The starting design is a helical minibinder of 65 residues, directed at a 4Fe-4S Wbl-type domain-containing protein from Streptomyces. It has no well-defined position on that target, so no contacts can be assigned to it. Every structure and binding outcome here is a prediction from a modelled interface, not a measurement.

Target sequence: MHRMTSIQARRMRRPVLQADIDAGARCARPGFDPDFFFRADGEPPATWQAQRAAAVRFCHGCPVRAACEELALRDGDGNPRVDDLVRGGRSGHELVALRGVQAERLAAAISADVASDTEWKALTGIAVELGDEARRTPTRSGGMPHQSVLQRQQNERIAELAAKLAVVRSARRARTGWEVVA

Starting design: MEEIERELDRIQERLGRGFYDPDELLRELEDIVRRIGAARDLPRAQAFHLRFRAWRYIRELRRAV

Folding the sequences together gives this model.
Amino acid sequence: MHRMTSIQARRMRRPVLQADIDAGARCARPGFDPDFFFRADGEPPATWQAQRAAAVRFCHGCPVRAACEELALRDGDGNPRVDDLVRGGRSGHELVALRGVQAERLAAAISADVASDTEWKALTGIAVELGDEARRTPTRSGGMPHQSVLQRQQNERIAELAAKLAVVRSARRARTGWEVVA
Amino acid sequence: MEEIERELDRIQERLGRGFYDPDELLRELEDIVRRIGAARDLPRAQAFHLRFRAWRYIRELRRAV
Repeated sequence: MHRMTSIQARRMRRPVLQADIDAGARCARPGFDPDFFFRADGEPPATWQAQRAAAVRFCHGCPVRAACEELALRDGDGNPRVDDLVRGGRSGHELVALRGVQAERLAAAISADVASDTEWKALTGIAVELGDEARRTPTRSGGMPHQSVLQRQQNERIAELAAKLAVVRSARRARTGWEVVA
Repeated sequence: MEEIERELDRIQERLGRGFYDPDELLRELEDIVRRIGAARDLPRAQAFHLRFRAWRYIRELRRAV
């Protein structure tokens, strides 16, 4: 049983971090109140201070705390003017301070997450189009095209989609090998 | 639940364009928070993530006012 380390979390793309959090977060238990991590409007300062400390302690028992902290940093959680949340075992003020110290790394990580998501959507879209085209039965719509013409047209569309997919996959393989460290 | 994510995506777009009524967006976000809390079939980790996202937008709107 391995806890994810901060070094490991920093290297992961957002979907990997989110999947680990979804699978292992201590707060994912049934009946857990997600408002536990937020200061209620008008909550007295002493009450919030106790709640914040309890939430920080609760997160320190979480096997995916590092993944949660990393997403909180990338998401920009925390406000320098208002202390009103806990995420990843950090108060909002701690998250602001950590984000300031790690600004360059976080900017690169966010940029890589955006690029990875864009590529994934392109791959998925092409794969869906290929599946749809391969399952499509060419139909005559009151016209005269011969069945073999319709089949050739379908085959040409499939070939075009496959070529597009190969280009995106080749670019992704080159980038993924380069981004494994990031 | 994909509907809540799409609503949050649309709110993010409206925030980025700069043409919005802050009070209207706040009401929409507060409704989203209530719906997340009422969703009995939503995995708690997903509810947690969506709640943090909604909270961030609420905080941005309150800062802008």

## Design 1

Against the starting design, changing Phe48 to His, His49 to Phe, Arg51 to Lys and Phe52 to Ile likely loses on binding. All four lie in the binder's third helix. Neither design is placed reliably, so contacts cannot explain the loss. The start remains the parent, the best design so far and the basis for the next.

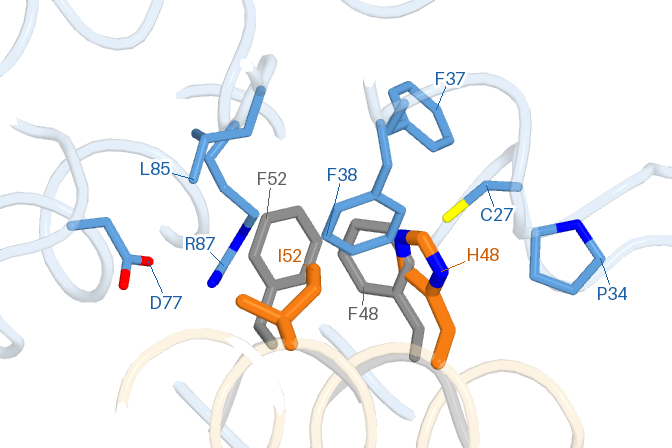
Binder Phe48 to His and Phe52 to Ile, with old side chains gray, new ones orange, and target residues including Phe37, Phe38 and Arg87 blue. Only one of the repeated predictions is pictured each time, with dashes for its possible hydrogen bonds; some don't hold up in repeat predictions, and the text doesn't count them.

## Design 2

The variant with Phe52 to Leu and Arg63 to Trp is predicted to be strongly affinity-enhancing. The third helix now settles on the target: Leu52 lies against target Phe38 and Arg87, and Trp63 against target Asn79 and Arg81. Leucine plausibly offers a compact nonpolar partner for the phenyl ring, and tryptophan a broad face for arginine, but their contributions cannot be separated. Both are carried forward.

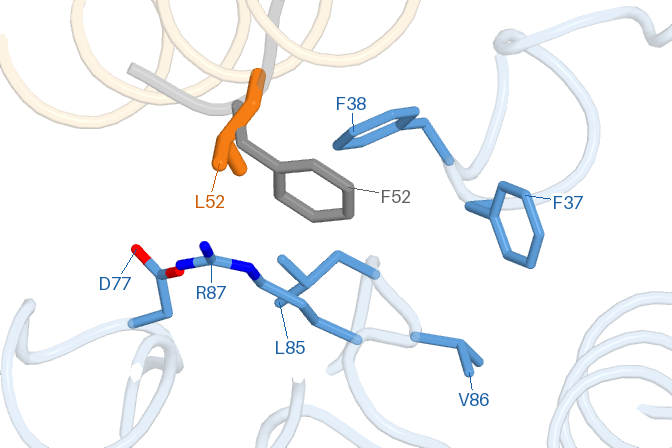
Binder Phe52 to Leu, with target Phe37, Phe38, Leu85 and Arg87.

## Design 3

Changing Arg44 to Gln, Ala47 to Phe, Trp55 to Arg and Arg56 to Glu is expected to weaken binding greatly. In the parent, Arg44 hydrogen-bonds to the backbone of target Phe32, Trp55 covers target Phe38, Asp84 and Leu85, and Arg56 forms salt bridges with target Asp75 and Asp77. The variant has no reliable placement and is dropped. Repulsion between Glu56 and those aspartates is one possible cause.

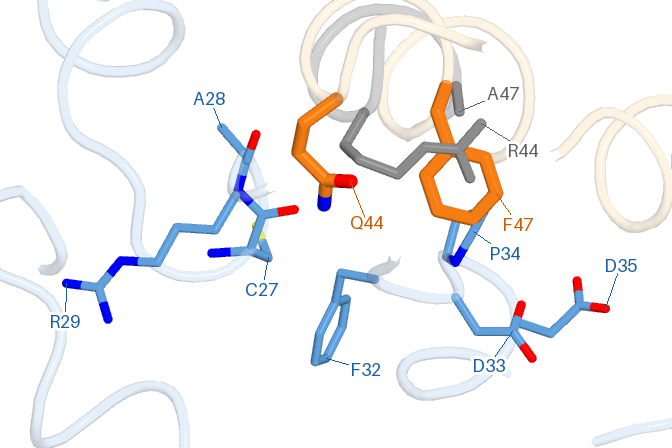
Binder Arg44 to Gln and Ala47 to Phe, overlaid on the parent's pose near target Ala28, Phe32 and Pro34.

## Design 4

Against the parent, Leu52 to Tyr with Arg62 to Glu likely loses heavily on binding. The binder's position becomes uncertain, and the parent stands. Tyrosine may fit poorly where leucine meets target Phe38 and Arg87, while Glu62 turns the salt-bridge partner of target Asp41 into a like charge.

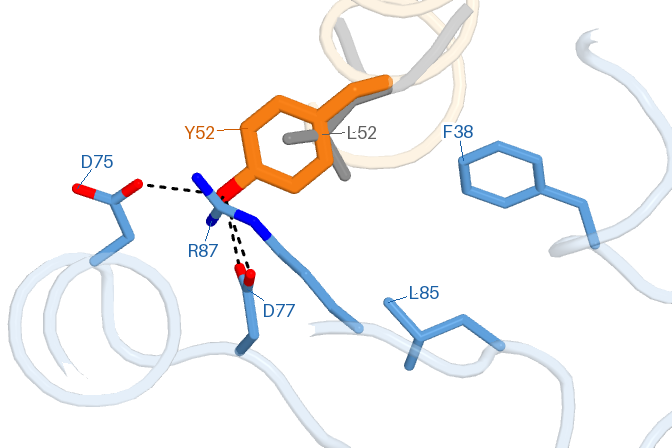
Binder Leu52 to Tyr, with target Phe38, Asp77 and Arg87.

## Design 5

The variant with Leu52 to Pro and Arg59 to Lys is computed to be sharply affinity-lowering. It lacks a defined interface and is discarded. Proline has no backbone amide hydrogen and may distort the helix where it meets target Phe38 and Arg87. Lysine, which keeps the charge beside target Asn79, seems the milder change.

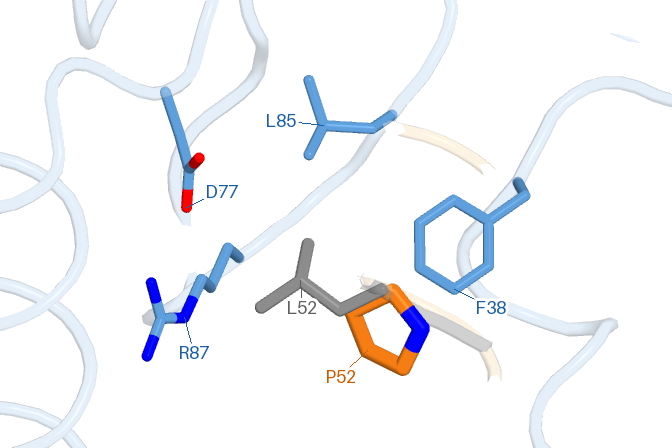
Binder Leu52 to Pro, overlaid on the parent's pose near target Phe38 and Arg87.

## Design 6

Changing Val33 to Asn, Phe48 to Tyr, Arg56 to Met and Arg59 to Tyr is predicted to weaken binding severely. No dependable placement remains, and the parent is retained. Methionine cannot replace the salt bridges to target Asp75 and Asp77, and Tyr48 adds a hydroxyl to a ring that rests against target Phe37 and Phe38. Either could contribute, as could the other two changes.

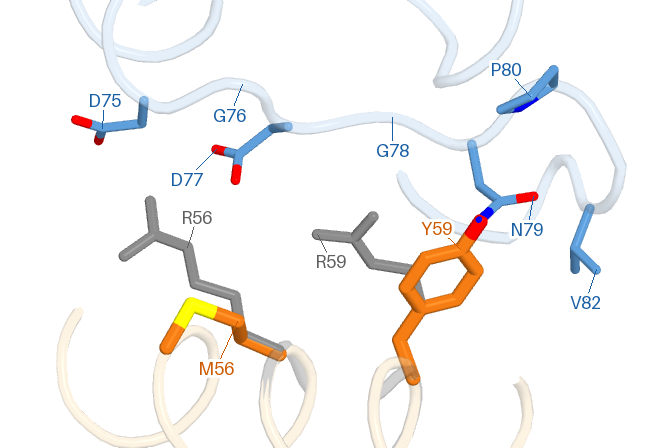
Binder Arg59 to Tyr and Arg56 to Met, overlaid on the parent's pose near target Asp75, Asp77 and Asn79.

## Design 7

Against the parent, Arg59 to Thr likely wins on binding. Both side chains touch target Asn79, and the contact differences lie elsewhere. Binder Phe48 gains target Arg87 and binder Trp55 gains target Asp77 and Gly78, although binder Arg44 loses target Arg29. The shorter side chain may let the helix seat more closely. This design becomes the parent.

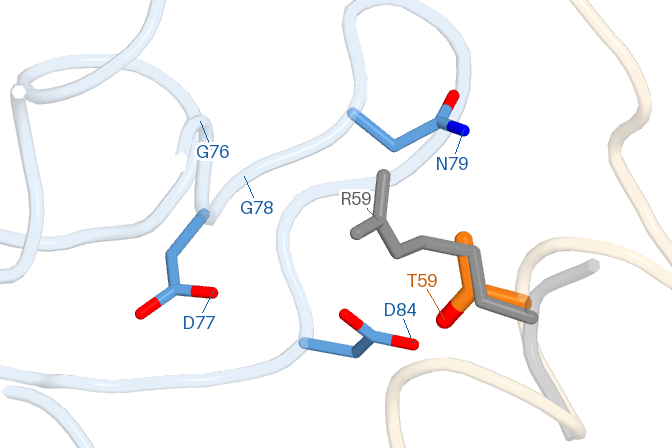
Binder Arg59 to Thr, with target Gly78, Asn79 and Asp84.

## Design 8

The Trp55 to His variant is predicted to be roughly affinity-preserving. Histidine keeps the packing against target Phe38, Asp84 and Leu85 and the hydrogen bond to Asp84, but no longer reaches target Asp77 or Gly78. Binder Thr59 gains its own hydrogen bond to target Asp84, perhaps offsetting packing lost here and at binder Phe48, Arg56 and Trp63. The parent is unchanged.

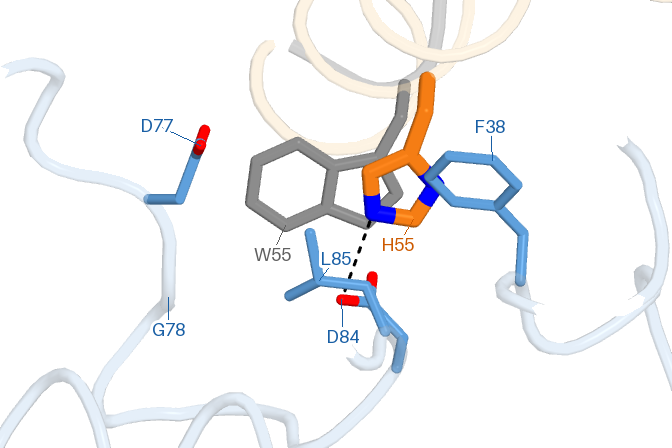
Binder Trp55 to His, with target Phe38, Asp84 and Leu85.

## Design 9

Changing Phe48 to Met, Arg51 to His, Arg56 to His and Val65 to Ile is expected to weaken binding greatly. The variant cannot be placed with confidence and is set aside. In the parent, Arg51 pairs with target Asp35, and Arg56 with target Asp75 and Asp77. Histidine, shorter and mostly uncharged, probably sustains neither pairing, and Met48 also removes a ring from beside target Phe37 and Phe38.

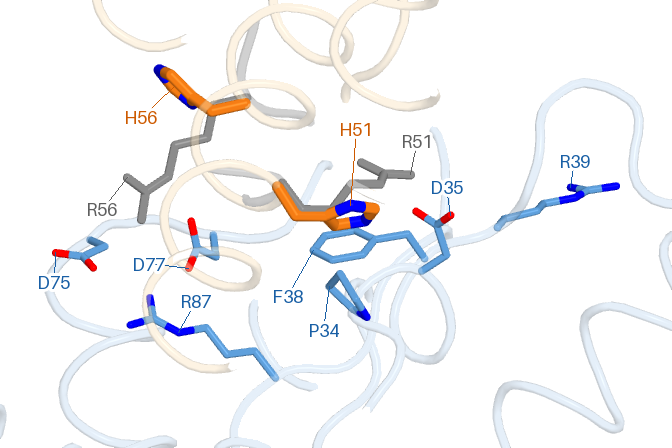
Binder Arg56 to His and Arg51 to His, overlaid on the parent's pose near target Asp35, Asp75 and Asp77.

## Design 10

Against the parent, Ile36 to Phe likely loses on binding by a wide margin. Ile36, in the second helix, only grazes target Pro34, yet the variant has no settled position. So slight a contact does not explain the result, though the larger ring might crowd the target or disturb the binder's fold. Isoleucine stays.

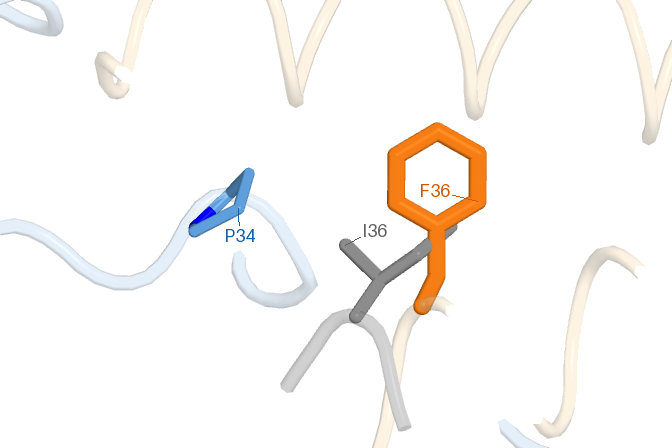
Binder Ile36 to Phe, with target Pro34.

## Design 11

The variant with Arg51 to Phe and Arg56 to Asn is computed to be strongly affinity-lowering. Its placement is uncertain, and it is dropped. Both replacements are neutral, leaving target Asp35, Asp75 and Asp77 without their salt-bridge partners. This suggests that at least one of the two arginines matters.

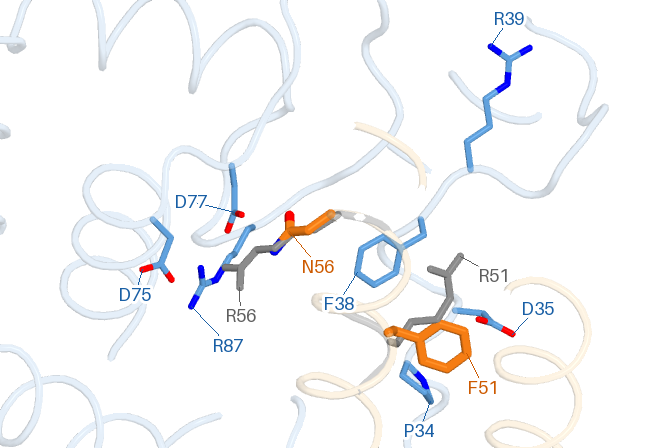
Binder Arg51 to Phe and Arg56 to Asn, overlaid on the parent's pose near target Asp35, Asp75 and Asp77.

## Design 12

Changing Arg44 to Trp and Ala64 to Leu is predicted to weaken binding sharply. Arg44 runs along target Ala28, Pro30, Gly31 and Phe32 and hydrogen-bonds to the Phe32 backbone, whereas tryptophan touches only Ala28. Leu64 loses the backbone hydrogen bond that alanine makes to target Arg81. The helix appears to loosen at both ends, and neither change is kept.

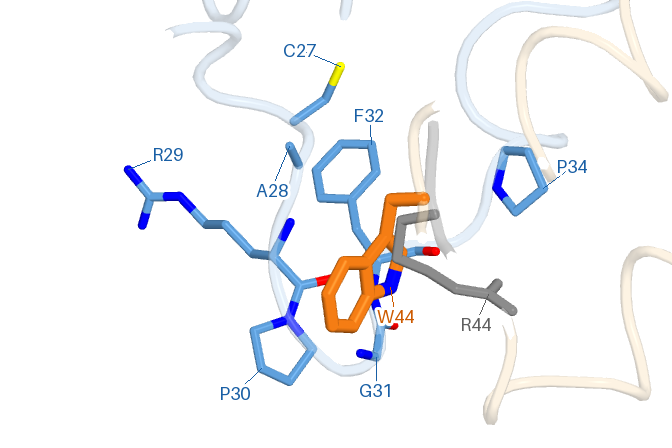
Binder Arg44 to Trp, with target Ala28, Pro30, Gly31 and Phe32.

## Design 13

Against the parent, Gly37 to Ala likely ties on binding. Glycine at this second-helix position makes no consistent target contact, and the added methyl group merely brushes target Asp35, as fits a peripheral site. The parent keeps glycine.

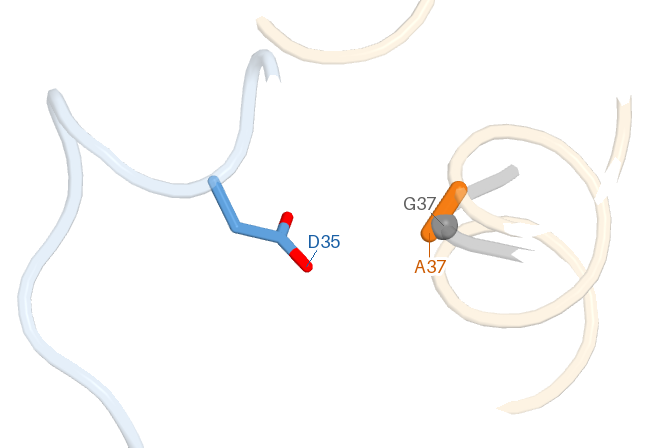
Binder Gly37 to Ala, with target Asp35.

## Design 14

The Trp63 to Met variant is modelled as roughly affinity-preserving. In the current parent, tryptophan rests on target Arg81 and Val82. Methionine lies along target Asn79, Pro80 and Arg81, with a backbone hydrogen bond to Arg81. This loop seems to accept either large, mostly nonpolar side chain. The parent stands.

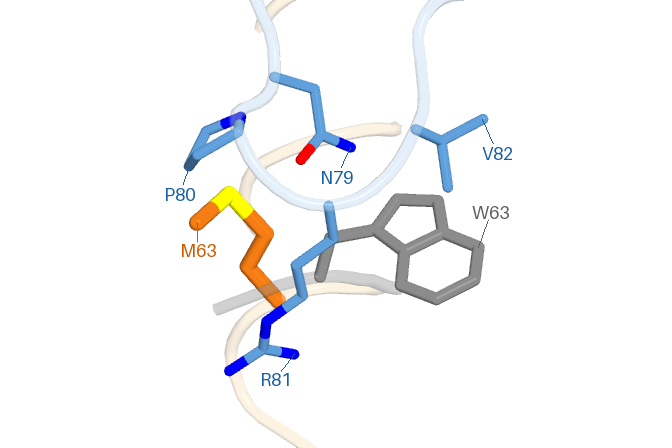
Binder Trp63 to Met, with target Asn79, Pro80, Arg81 and Val82.

## Design 15

Changing Arg44 to Glu, Leu52 to Phe, Trp55 to His and Thr59 to Arg is expected to weaken binding greatly. Glu44 loses the hydrogen bond to the backbone of target Phe32. Phe52 spreads onto target Phe37 and Val86, while binder Phe48 shifts from target Phe38 and Arg87 to Cys27 and Phe32. New contacts, including a salt bridge from Arg59 to target Asp84, apparently fail to compensate, and the variant is discarded.

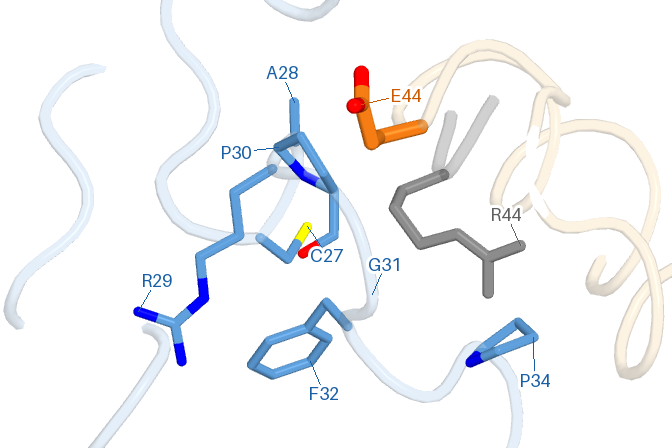
Binder Arg44 to Glu, with target Ala28, Arg29, Pro30 and Phe32.

## Design 16

Against the parent, Ile36 to Val with Arg62 to Met likely loses heavily on binding. The interface is no longer defined, and the parent is retained. Methionine cannot form the salt bridge to target Asp41, but the second-helix change could also be responsible, given the sensitivity of binder position 36 in design 10.

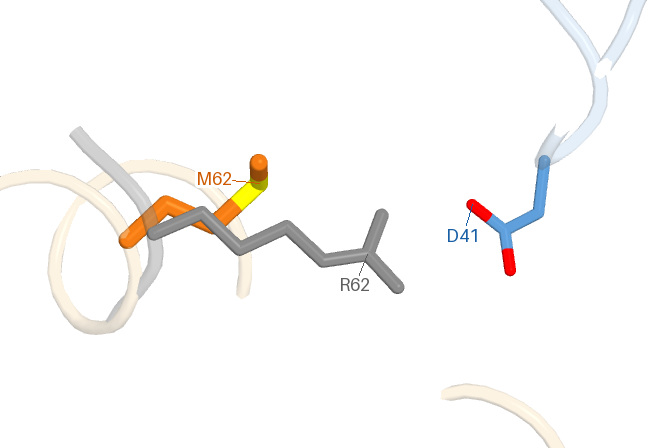
Binder Arg62 to Met, overlaid on the parent's pose near target Asp41.

## Design 17

The variant with Gly37 to Ala, Ala45 to Pro, His49 to Asn and Trp55 to His is predicted to be affinity-enhancing. Ala45 only grazes target Ala28, whereas proline sits against both Ala28 and Asp22. It lies near the start of the third helix, where proline is generally tolerated. Asn49 brushes target Gln18, and His55 and Thr59 both hydrogen-bond to target Asp84. Since Ala37 and His55 each tie alone, the gain may come from Pro45, Asn49 or the combination. All four changes are kept.

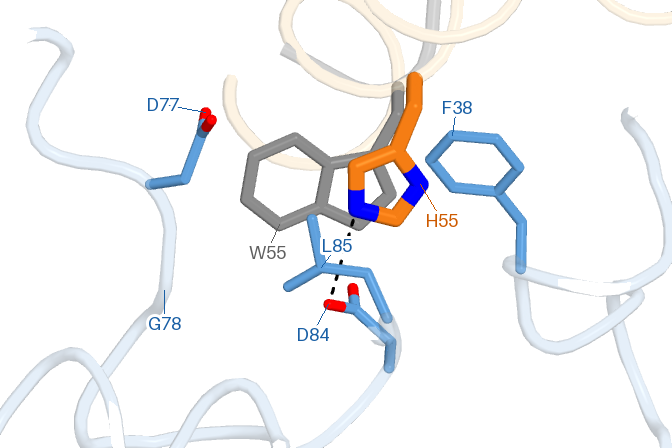
Binder Trp55 to His, with target Phe38, Asp77, Gly78, Asp84 and Leu85.

## The best design and what the target favors

Design 17 is the best overall and is predicted to bind far better than the start, through a confidently modelled interface. It differs from the start by Ala37, Pro45, Asn49, Leu52, His55, Thr59 and Trp63.

Final design: MEEIERELDRIQERLGRGFYDPDELLRELEDIVRRIAAARDLPRPQAFNLRLRAHRYITELRWAV

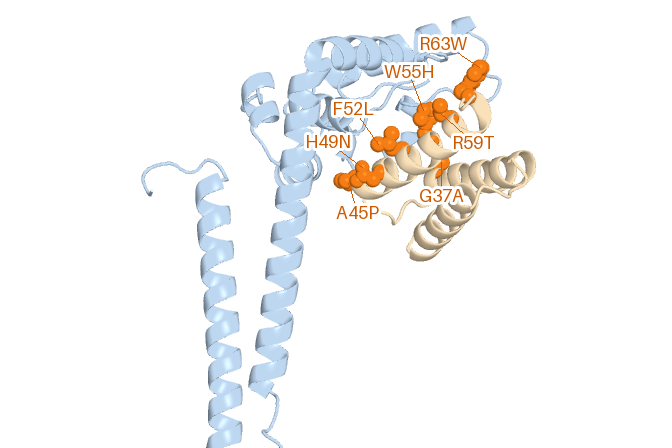
The whole final complex, with the target pale blue, the binder pale orange and side chains that differ from the start as orange spheres.

The predictions favor a binder whose third helix lays a nonpolar center over target Phe38 and its neighbors. That center has an aromatic ring at binder position 48, leucine at 52, and at 55 a ring able to hydrogen-bond to target Asp84, either histidine or tryptophan. At 59, small polar threonine is preferred to arginine, the only gain traced to a single change.

Around the center, the favored designs match target acids with long positive side chains: binder Arg51 with target Asp35, Arg56 with Asp75 and Asp77, and Arg62 with Asp41. At one end of the helix, binder Arg44 donates a hydrogen bond to the target backbone, with compact Pro45 beside it. At the other, tryptophan or methionine at 63 lies along the loop around target Arg81.

The predictions argue against neutralizing or reversing those four arginines, and against proline or a bulky aromatic at binder position 52, although this evidence comes from designs with several changes. Phenylalanine at binder position 36 is strongly disfavored on its own, so isoleucine is best kept there despite its slight contact with the target.